Side-chain edits in a minibinder against a VOC domain-containing protein

Target, a VOC domain-containing protein: MSEVTPVLAPFHLAFPVHDIAAARAFYGGVLGCPEGRSAPDWVDFNFYGHQIVAHLAPEEVGHRKTSAVDGDAVPVRHFGVVLSMPEWEAAADKLRAAGIDFIIEPHIRFKGEVGEQATMFFLDPSGNAMEIKAFADMASLFAK

Starting binder, 68 residues: QPVTPEALALARALLDFARAAKRRAKRLGNYTPAKRRKLRRNNRRRERFLAENYGMSPAQYRAWARQQ

Predicted structure:
């Protein structure tokens, strides 16, 4: 019998939002991420198996710089997750259906090549930059 | 039909996002005719999403949004 591959430890990230209800609506309502614990000034989300925490901190919203990526200006600081192709497509469909304006539209890079990958860049309602990716072959995640 | 608190919270989030996206396009010098068309398309999608999933009609959304 082969060994069971260990499951990756969940990632934890805290980030500022300008409004907790807006965060709930976006991460829960649009993306479909279940809530965890909460208080008046913070809420946990199950973000594809990882814990992310929205903290009410409007004074921290807007301290972002940008850089060029594929000819588009994107914030240097951003977060997200690498999903399976079907999960990535479902997330893109949810975001499109909700009328999200993408910084980089959902698309496939290096189609038909070893490093084929899907990506999209967008902002949450507080301006936090997000990138959600997928690879045709997950072995390419750390390829050189 | 009455607009639920849940629908209003989502409408607020989507309006804030739409306004931020427009401001970003202008700040970056990318508020072109093509970008404006994409933003208008996404506005229509937001209205449809709210109507279909949260019972907030496009007319209700637009009237509410004008007061924000």
């Amino acid at each position: 019998m082969s060994e069971v591959t260990p499951v990756l430890a969940p990632f934890h990230l805290a980030f500022p939002v300008h409004d907790i209800a807006a965060a709930r609506a976006f991460y829960g309502g649009v993306l479909g991420c279940p809530e965890g614990r909460s208080a008046p000034d913070w809420v946990d989300f199950n973000f594809y198996g990882h814990q992310i925490v929205a903290h009410l901190a409007p004074e921290e919203v807007g301290h972002r710089k940008t850089s060029a990526v594929d000819g588009d200006a994107v914030p240097v600081r951003h977060f997200g997750v690498v999903l399976s192709m079907p999960e990535w497509e479902a997330a893109a469909d949810k975001l499109r259906a909700a009328g999200i304006d993408f910084i980089i539209e959902p698309h496939i890079r290096f189609k038909g090549e070893v490093g084929e990958q899907a990506t999209m860049f967008f902002l949450d309602p507080s301006g936090n930059a997000m990138e959600i990716k997928a690879f045709a072959d997950m072995a390419s995640l750390f390829a050189k | 039909q009455p607009v639920t608190p849940e629908a209003l919270a989502l409408a607020r989030a989507l309006l804030d996002f739409a306004r931020a996206a427009k401001r970003r396009a202008k700040r970056l010098g990318n508020y072109t005719p093509a970008k404006r068309r994409k933003l208008r398309r996404n506005n229509r999608r937001r209205e449809r999403f709210l109507a279909e999933n949260y019972g907030m009609s496009p007319a209700q959304y637009r009237a509410w949004a004008r007061q924000q």

The binder's first helix lies across a largely nonpolar target patch that includes Ala22, Ala25, Ile100 and Pro125. Its second helix follows target Ala97 and Ala98 into the loop carrying Gly99 and the acidic Asp101. All structures and binding outcomes here are computed, and none is measured.

1. Ala9→Phe and Asn42→Ser. Binder Ala9 grazes target Ala21 and Ala25, while Asn42 touches target Gly99 and hydrogen-bonds to Asp101. Prediction: probably a far worse binder than the start. The design has no reliable placement. Serine may be too short for the bond, or phenylalanine too bulky.

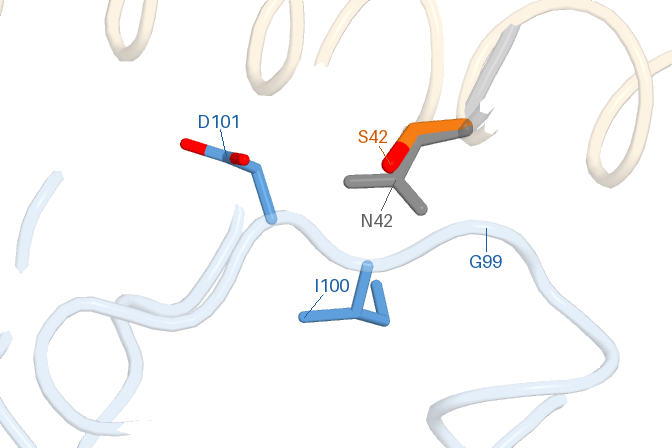
Asn42→Ser overlaid on the starting pose near target Gly99 and Asp101, with the old side chain gray, the new orange and the target blue. The close-ups each come from a single predicted structure, whose polar contacts are dashed; some don't hold up in repeat predictions, and the text doesn't count them.

2. Asn30→Leu and Leu39→Phe. Binder Asn30, in a loop, has no stable partner, and Leu39, in the second helix, leans on target Asp101. This variant is predicted to bind better and becomes the running best. Phe39 keeps that contact, while the salt bridge to Asp101 passes from binder Lys35 to Arg46. The ring may seat the helix better.

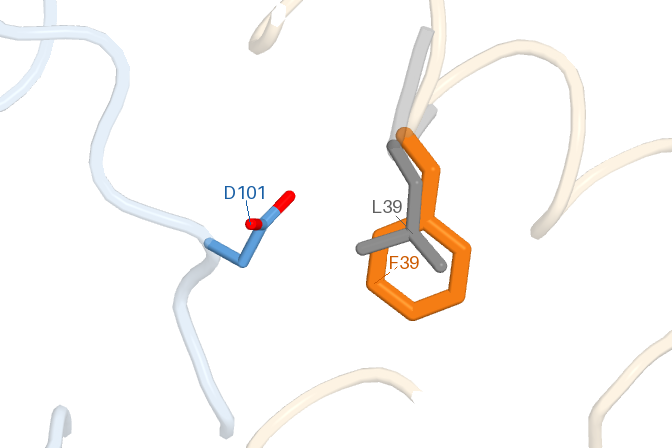
Leu39→Phe beside target Asp101.

3. Asn42→Gly and Tyr54→Trp. Binder Asn42 hydrogen-bonds to target Asp101, and Tyr54 skims target Gly29. Predicted affinity after these edits: sharply reduced. No dependable complex emerges. Glycine removes the bonding side chain and may loosen the helix, though tryptophan could also contribute.

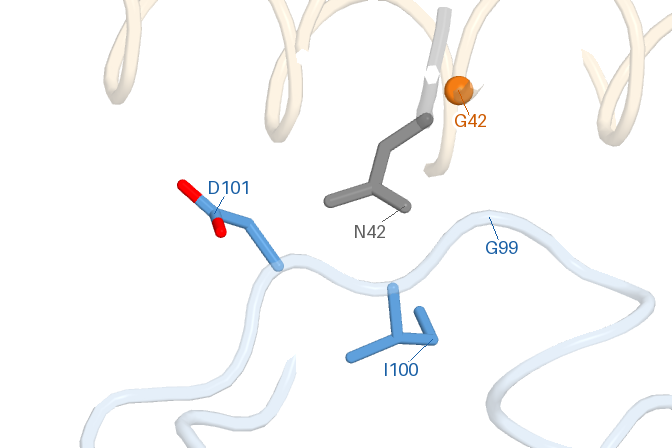
Asn42→Gly beside target Gly99, Ile100 and Asp101.

4. Phe17→Met. This first-helix ring rests against target Ile100, Asp101, Leu123, Asp124 and Pro125. The variant is expected to gain a lot of affinity and is carried forward. Met17 gives up target Asp101 and Leu123 but reaches Phe26. A flexible nonpolar chain probably fits this recess better than a rigid ring.

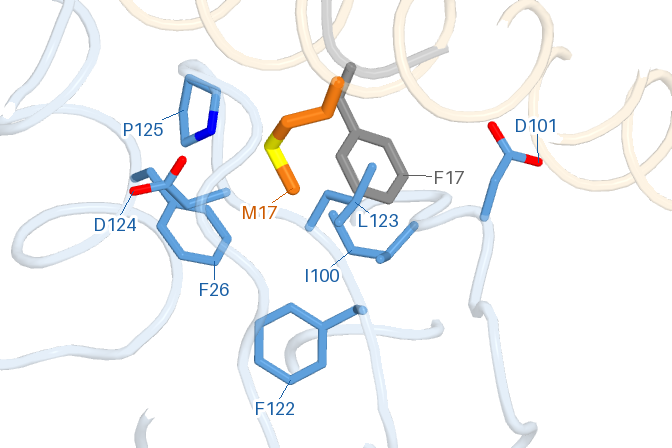
Phe17→Met among target Phe26, Ile100, Asp124 and Pro125.

5. Leu10→Val. Binder Leu10, in the first helix, touches target Ala25. Taken on its own, the edit is predicted to favor binding, so it stays. Val10 still meets Ala25, and binder Ala21 loses touch with target Asp101. These contacts don't explain the gain.

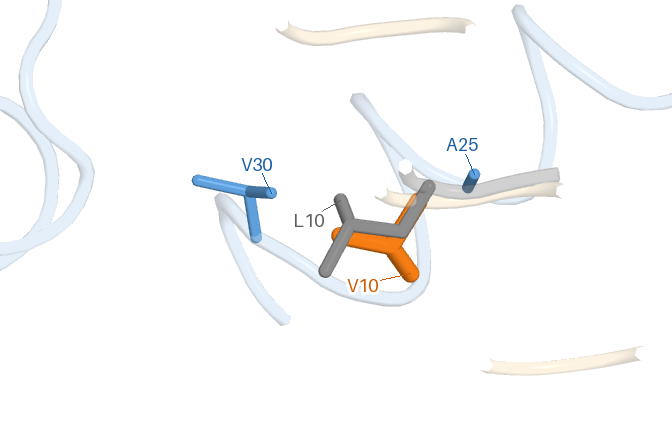
Leu10→Val near target Ala25 and Val30.

6. Ala13→Val, Met17→Leu and Arg24→Met. Binder Ala13 touches target Ala22 and Pro125, Met17 fills the recess, and Arg24 meets target Ile103 and the Ala73 backbone. Computed affinity roughly matches the running best, which is retained. Val13 adds target Ala25 and Phe26, but Leu17 drops target Ile100 and Asp124, and Met24 loses both of arginine's partners. Gains and losses may cancel.

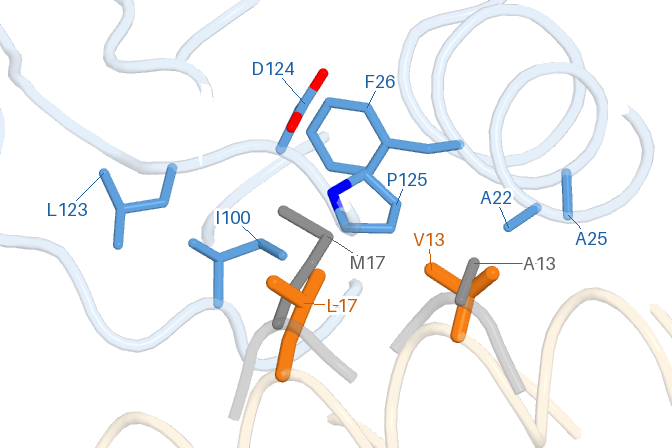
Met17→Leu and Ala13→Val near target Ala22, Phe26 and Pro125.

7. Ala9→Arg, Ala13→Asp and Arg46→Glu. Binder Ala9 is peripheral, Ala13 faces target Ala22 and Pro125, and Arg46 bonds to target Asp101 and the Gly99 backbone. Prediction: probably a much worse binder. It cannot be placed with confidence. Burying Asp13 against nonpolar residues and setting Glu46 beside another acid are both plausible costs.

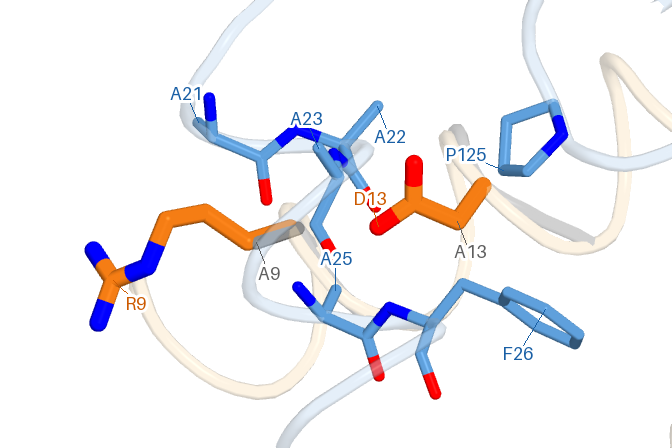
Ala13→Asp and Ala9→Arg overlaid on the earlier pose near target Ala22, Ala25 and Pro125.

8. Phe39→Leu. The binder's ring lies against target Asp101. Here's the deal with this reversion: it is modelled to bind worse. Leu39 still touches Asp101, but binder Lys35 and Arg46 lose hydrogen bonds to the target backbone at Phe102 and Gly99. This isolates a benefit of Phe39, which perhaps holds its neighbors in register with the loop.

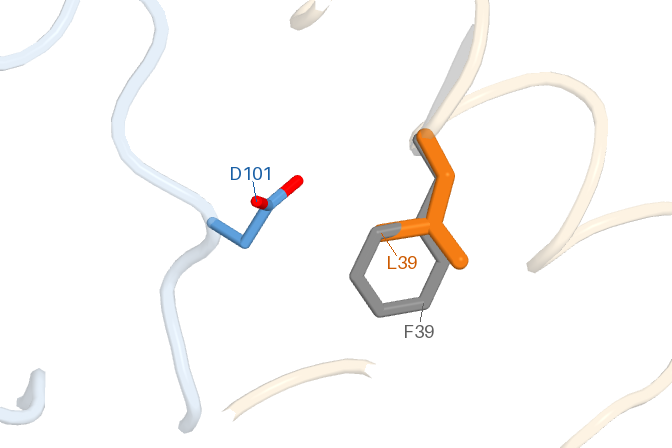
Phe39→Leu beside target Asp101.

9. Met17→Phe, Asn42→Met and Arg45→Asn. Binder Met17 reaches target Phe26, Asn42 hydrogen-bonds to target Asp101 and the Ile100 backbone, and Arg45 brushes target Arg96. Modelled affinity after the edits: greatly reduced. Asn45 bonds to the Arg96 backbone, but Phe17 misses Phe26 and Met42 makes neither hydrogen bond. Design 4 suggests that Phe17 accounts for at least part of the loss.

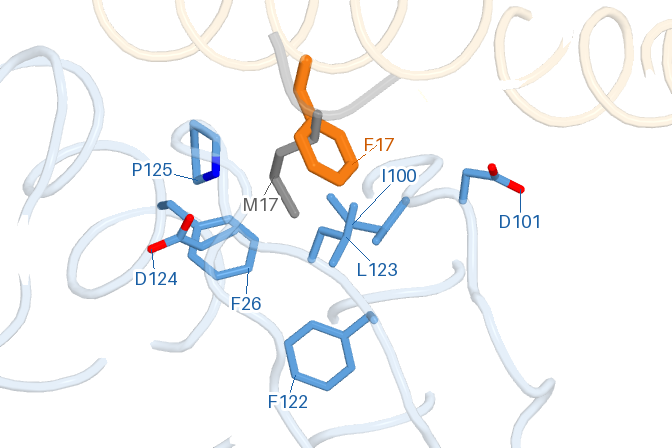
Met17→Phe among target Phe26, Ile100, Leu123 and Asp124.

10. Asn42→Tyr and Phe49→Leu. Binder Asn42 bonds to the target's Asp101 loop, and Phe49 covers target Ala97 and Ala98. This variant is expected to lose a great deal of affinity. Both replacements keep the same neighbors, but Tyr42 forms no hydrogen bonds. Lost polar pairing, leucine's smaller surface or both could be responsible.

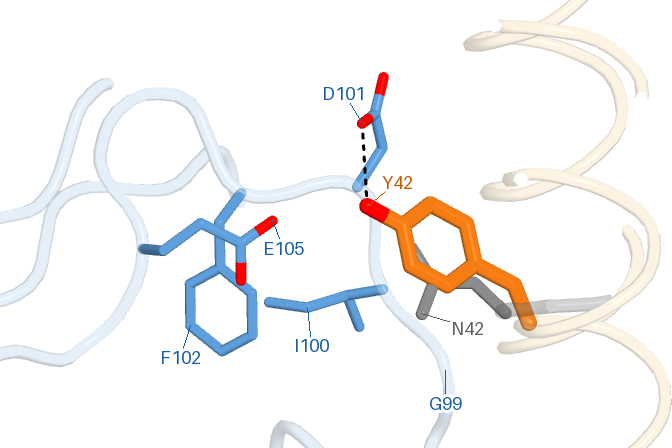
Asn42→Tyr beside target Gly99, Ile100 and Asp101.

11. Leu14→Lys, Met17→Phe and Lys38→Gln. Binder Leu14 lightly contacts target Val30, Ala98 and Ile100, Met17 occupies the recess, and Lys38 grazes target Asp101 and Glu105. Taken together, the edits are predicted to strongly disfavor binding. No convincing bound arrangement appears. Phe17 is a likely liability, and Lys14 brings charge into greasy surroundings.

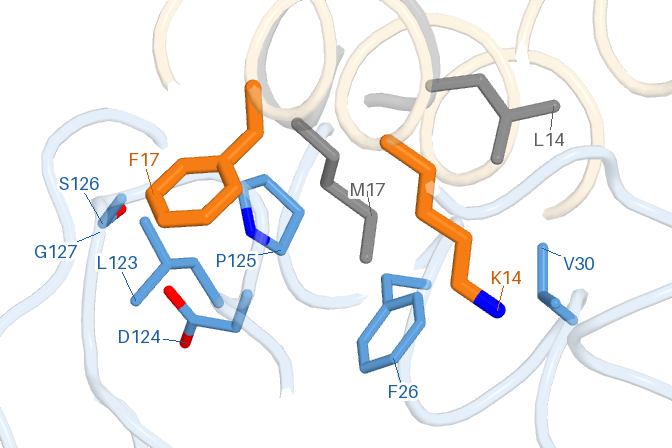
Met17→Phe and Leu14→Lys overlaid on the earlier pose near target Phe26, Val30 and Pro125.

12. Asp16→Asn, Arg41→Leu and Asn42→Arg. The old residues make polar bonds to target His18, Glu105 and Asp101, respectively. Predicted affinity is about level with the running best, which stands. Asn16 and Leu41 have no lasting contacts, while Arg42 forms salt bridges with target Asp101 and Glu105, possibly making up the difference.

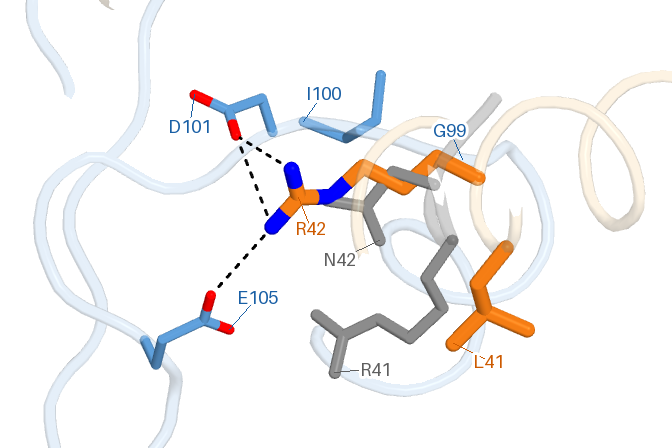
Asn42→Arg and Arg41→Leu near target Asp101 and Glu105.

13. Ala13→Val, Arg45→Ser and Arg46→Lys. Binder Ala13 meets target Ala22 and Pro125, Arg45 skims target Ala97, and Arg46 bonds to target Gly99 and Asp101. Prediction: probably a better binder, and all three edits carry forward. Val13 adds target Ala25 and Ser45 settles against Ala97. Lys46 makes little contact, with binder Lys35 taking over the Asp101 salt bridge. Closer packing may help, though no single edit can be credited.

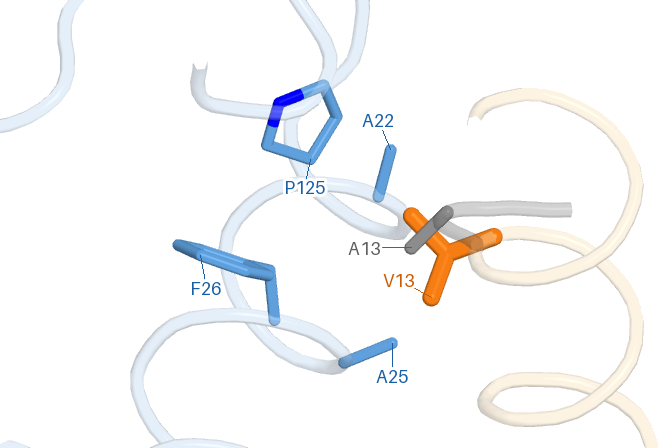
Ala13→Val among target Ala22, Ala25 and Pro125.

14. Arg24→Trp and Ser45→Tyr. The old residues touch target Ile103 and Ala97, respectively. This one is predicted to bind the target worse. Trp24 adds target Val74 and Pro75, but Tyr45 only brushes the surface, and binder Lys35 and Lys38 lose their salt bridges as Arg41 gains one. The added bulk may shift the helices.

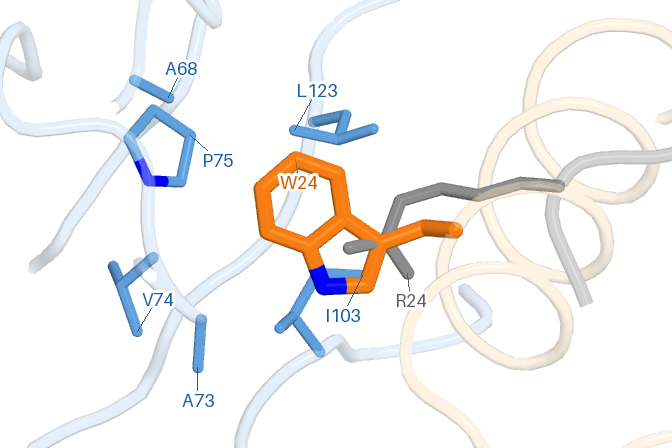
Arg24→Trp near target Val74, Pro75 and Ile103.

15. Arg41→Tyr. In the running best, binder Arg41 has no persistent target partner. Computed affinity after the edit: essentially unchanged, so arginine stays. Tyr41 finds no partner either, which probably explains the tolerance.

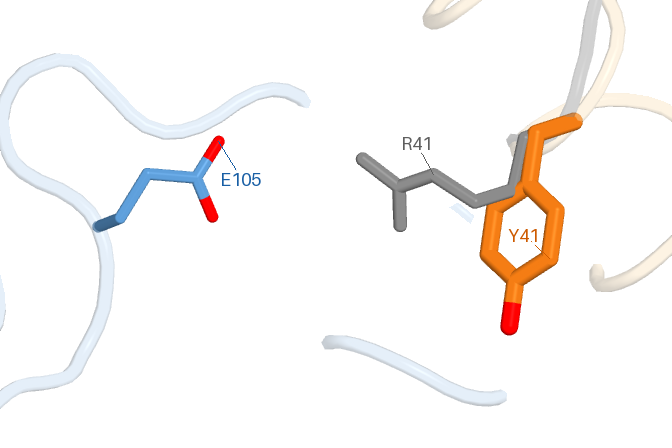
Arg41→Tyr near target Glu105.

16. Leu14→Lys. Binder Leu14 now nestles against target Val30 and Ala98. The variant is expected to lose affinity heavily. It has no trustworthy docked position, probably because lysine would bury an unpaired charge. The same edit may therefore have contributed in design 11.

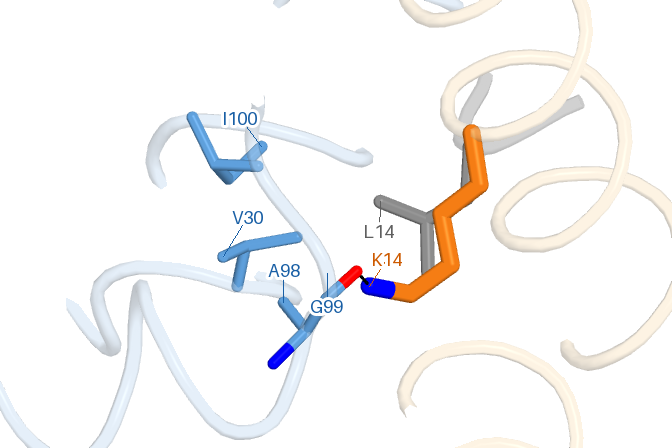
Leu14→Lys near target Val30, Ala98 and Ile100.

17. Asn42→His and Gln67→Glu. Binder Asn42 now touches only target Gly99, and Gln67, in the third helix, has no regular contact. As a pair, the edits appear binding-neutral in the prediction and are not kept. His42 retains Gly99 and hydrogen-bonds to target Asp101, so it seems a workable stand-in for asparagine. Glu67 remains unengaged.

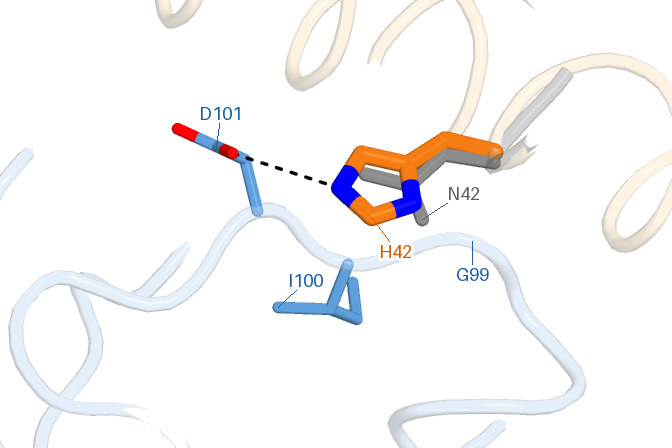
Asn42→His beside target Gly99 and Asp101.

The overall best is design 13, predicted to bind far better than the start. It carries Leu10→Val, Ala13→Val, Phe17→Met, Asn30→Leu, Leu39→Phe, Arg45→Ser and Arg46→Lys.

Its sequence: QPVTPEALAVARVLLDMARAAKRRAKRLGLYTPAKRRKFRRNNRSKERFLAENYGMSPAQYRAWARQQ

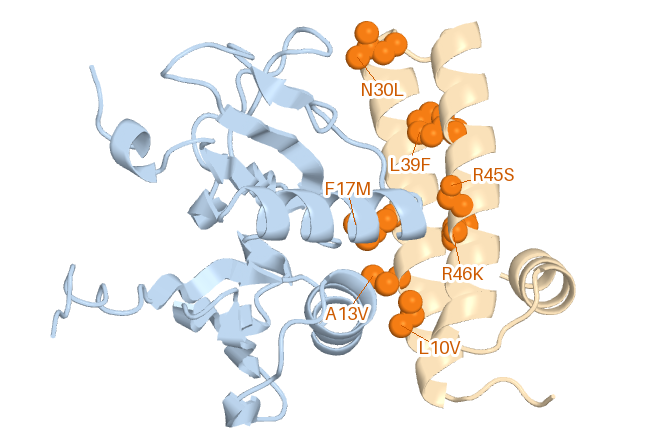
The final complex, with the target pale blue, the binder pale orange and side chains that differ from the start as orange spheres.

On the binder's first helix, the predictions favor moderately sized nonpolar side chains: Val10 and Val13 over target Ala25, Leu14 against target Val30 and Ala98, and above all Met17 among target Phe26, Ile100 and Pro125.

On the second helix, they favor Phe39 against target Asp101. In the best design, binder Lys35 and Lys38 pair with target Asp101 and Glu105, while binder Ser45 and Phe49 cover target Ala97. Binder position 42 seems to suit asparagine, histidine or arginine, each able to bond to Asp101, although it is never edited alone.

The clearest things to avoid in the binder are lysine at 14 and phenylalanine at 17. Acids at 13 and 46, large aromatics at 24 and 45, and glycine, serine, methionine or tyrosine at 42 also accompany weaker predicted binding, but that evidence comes only from combined edits.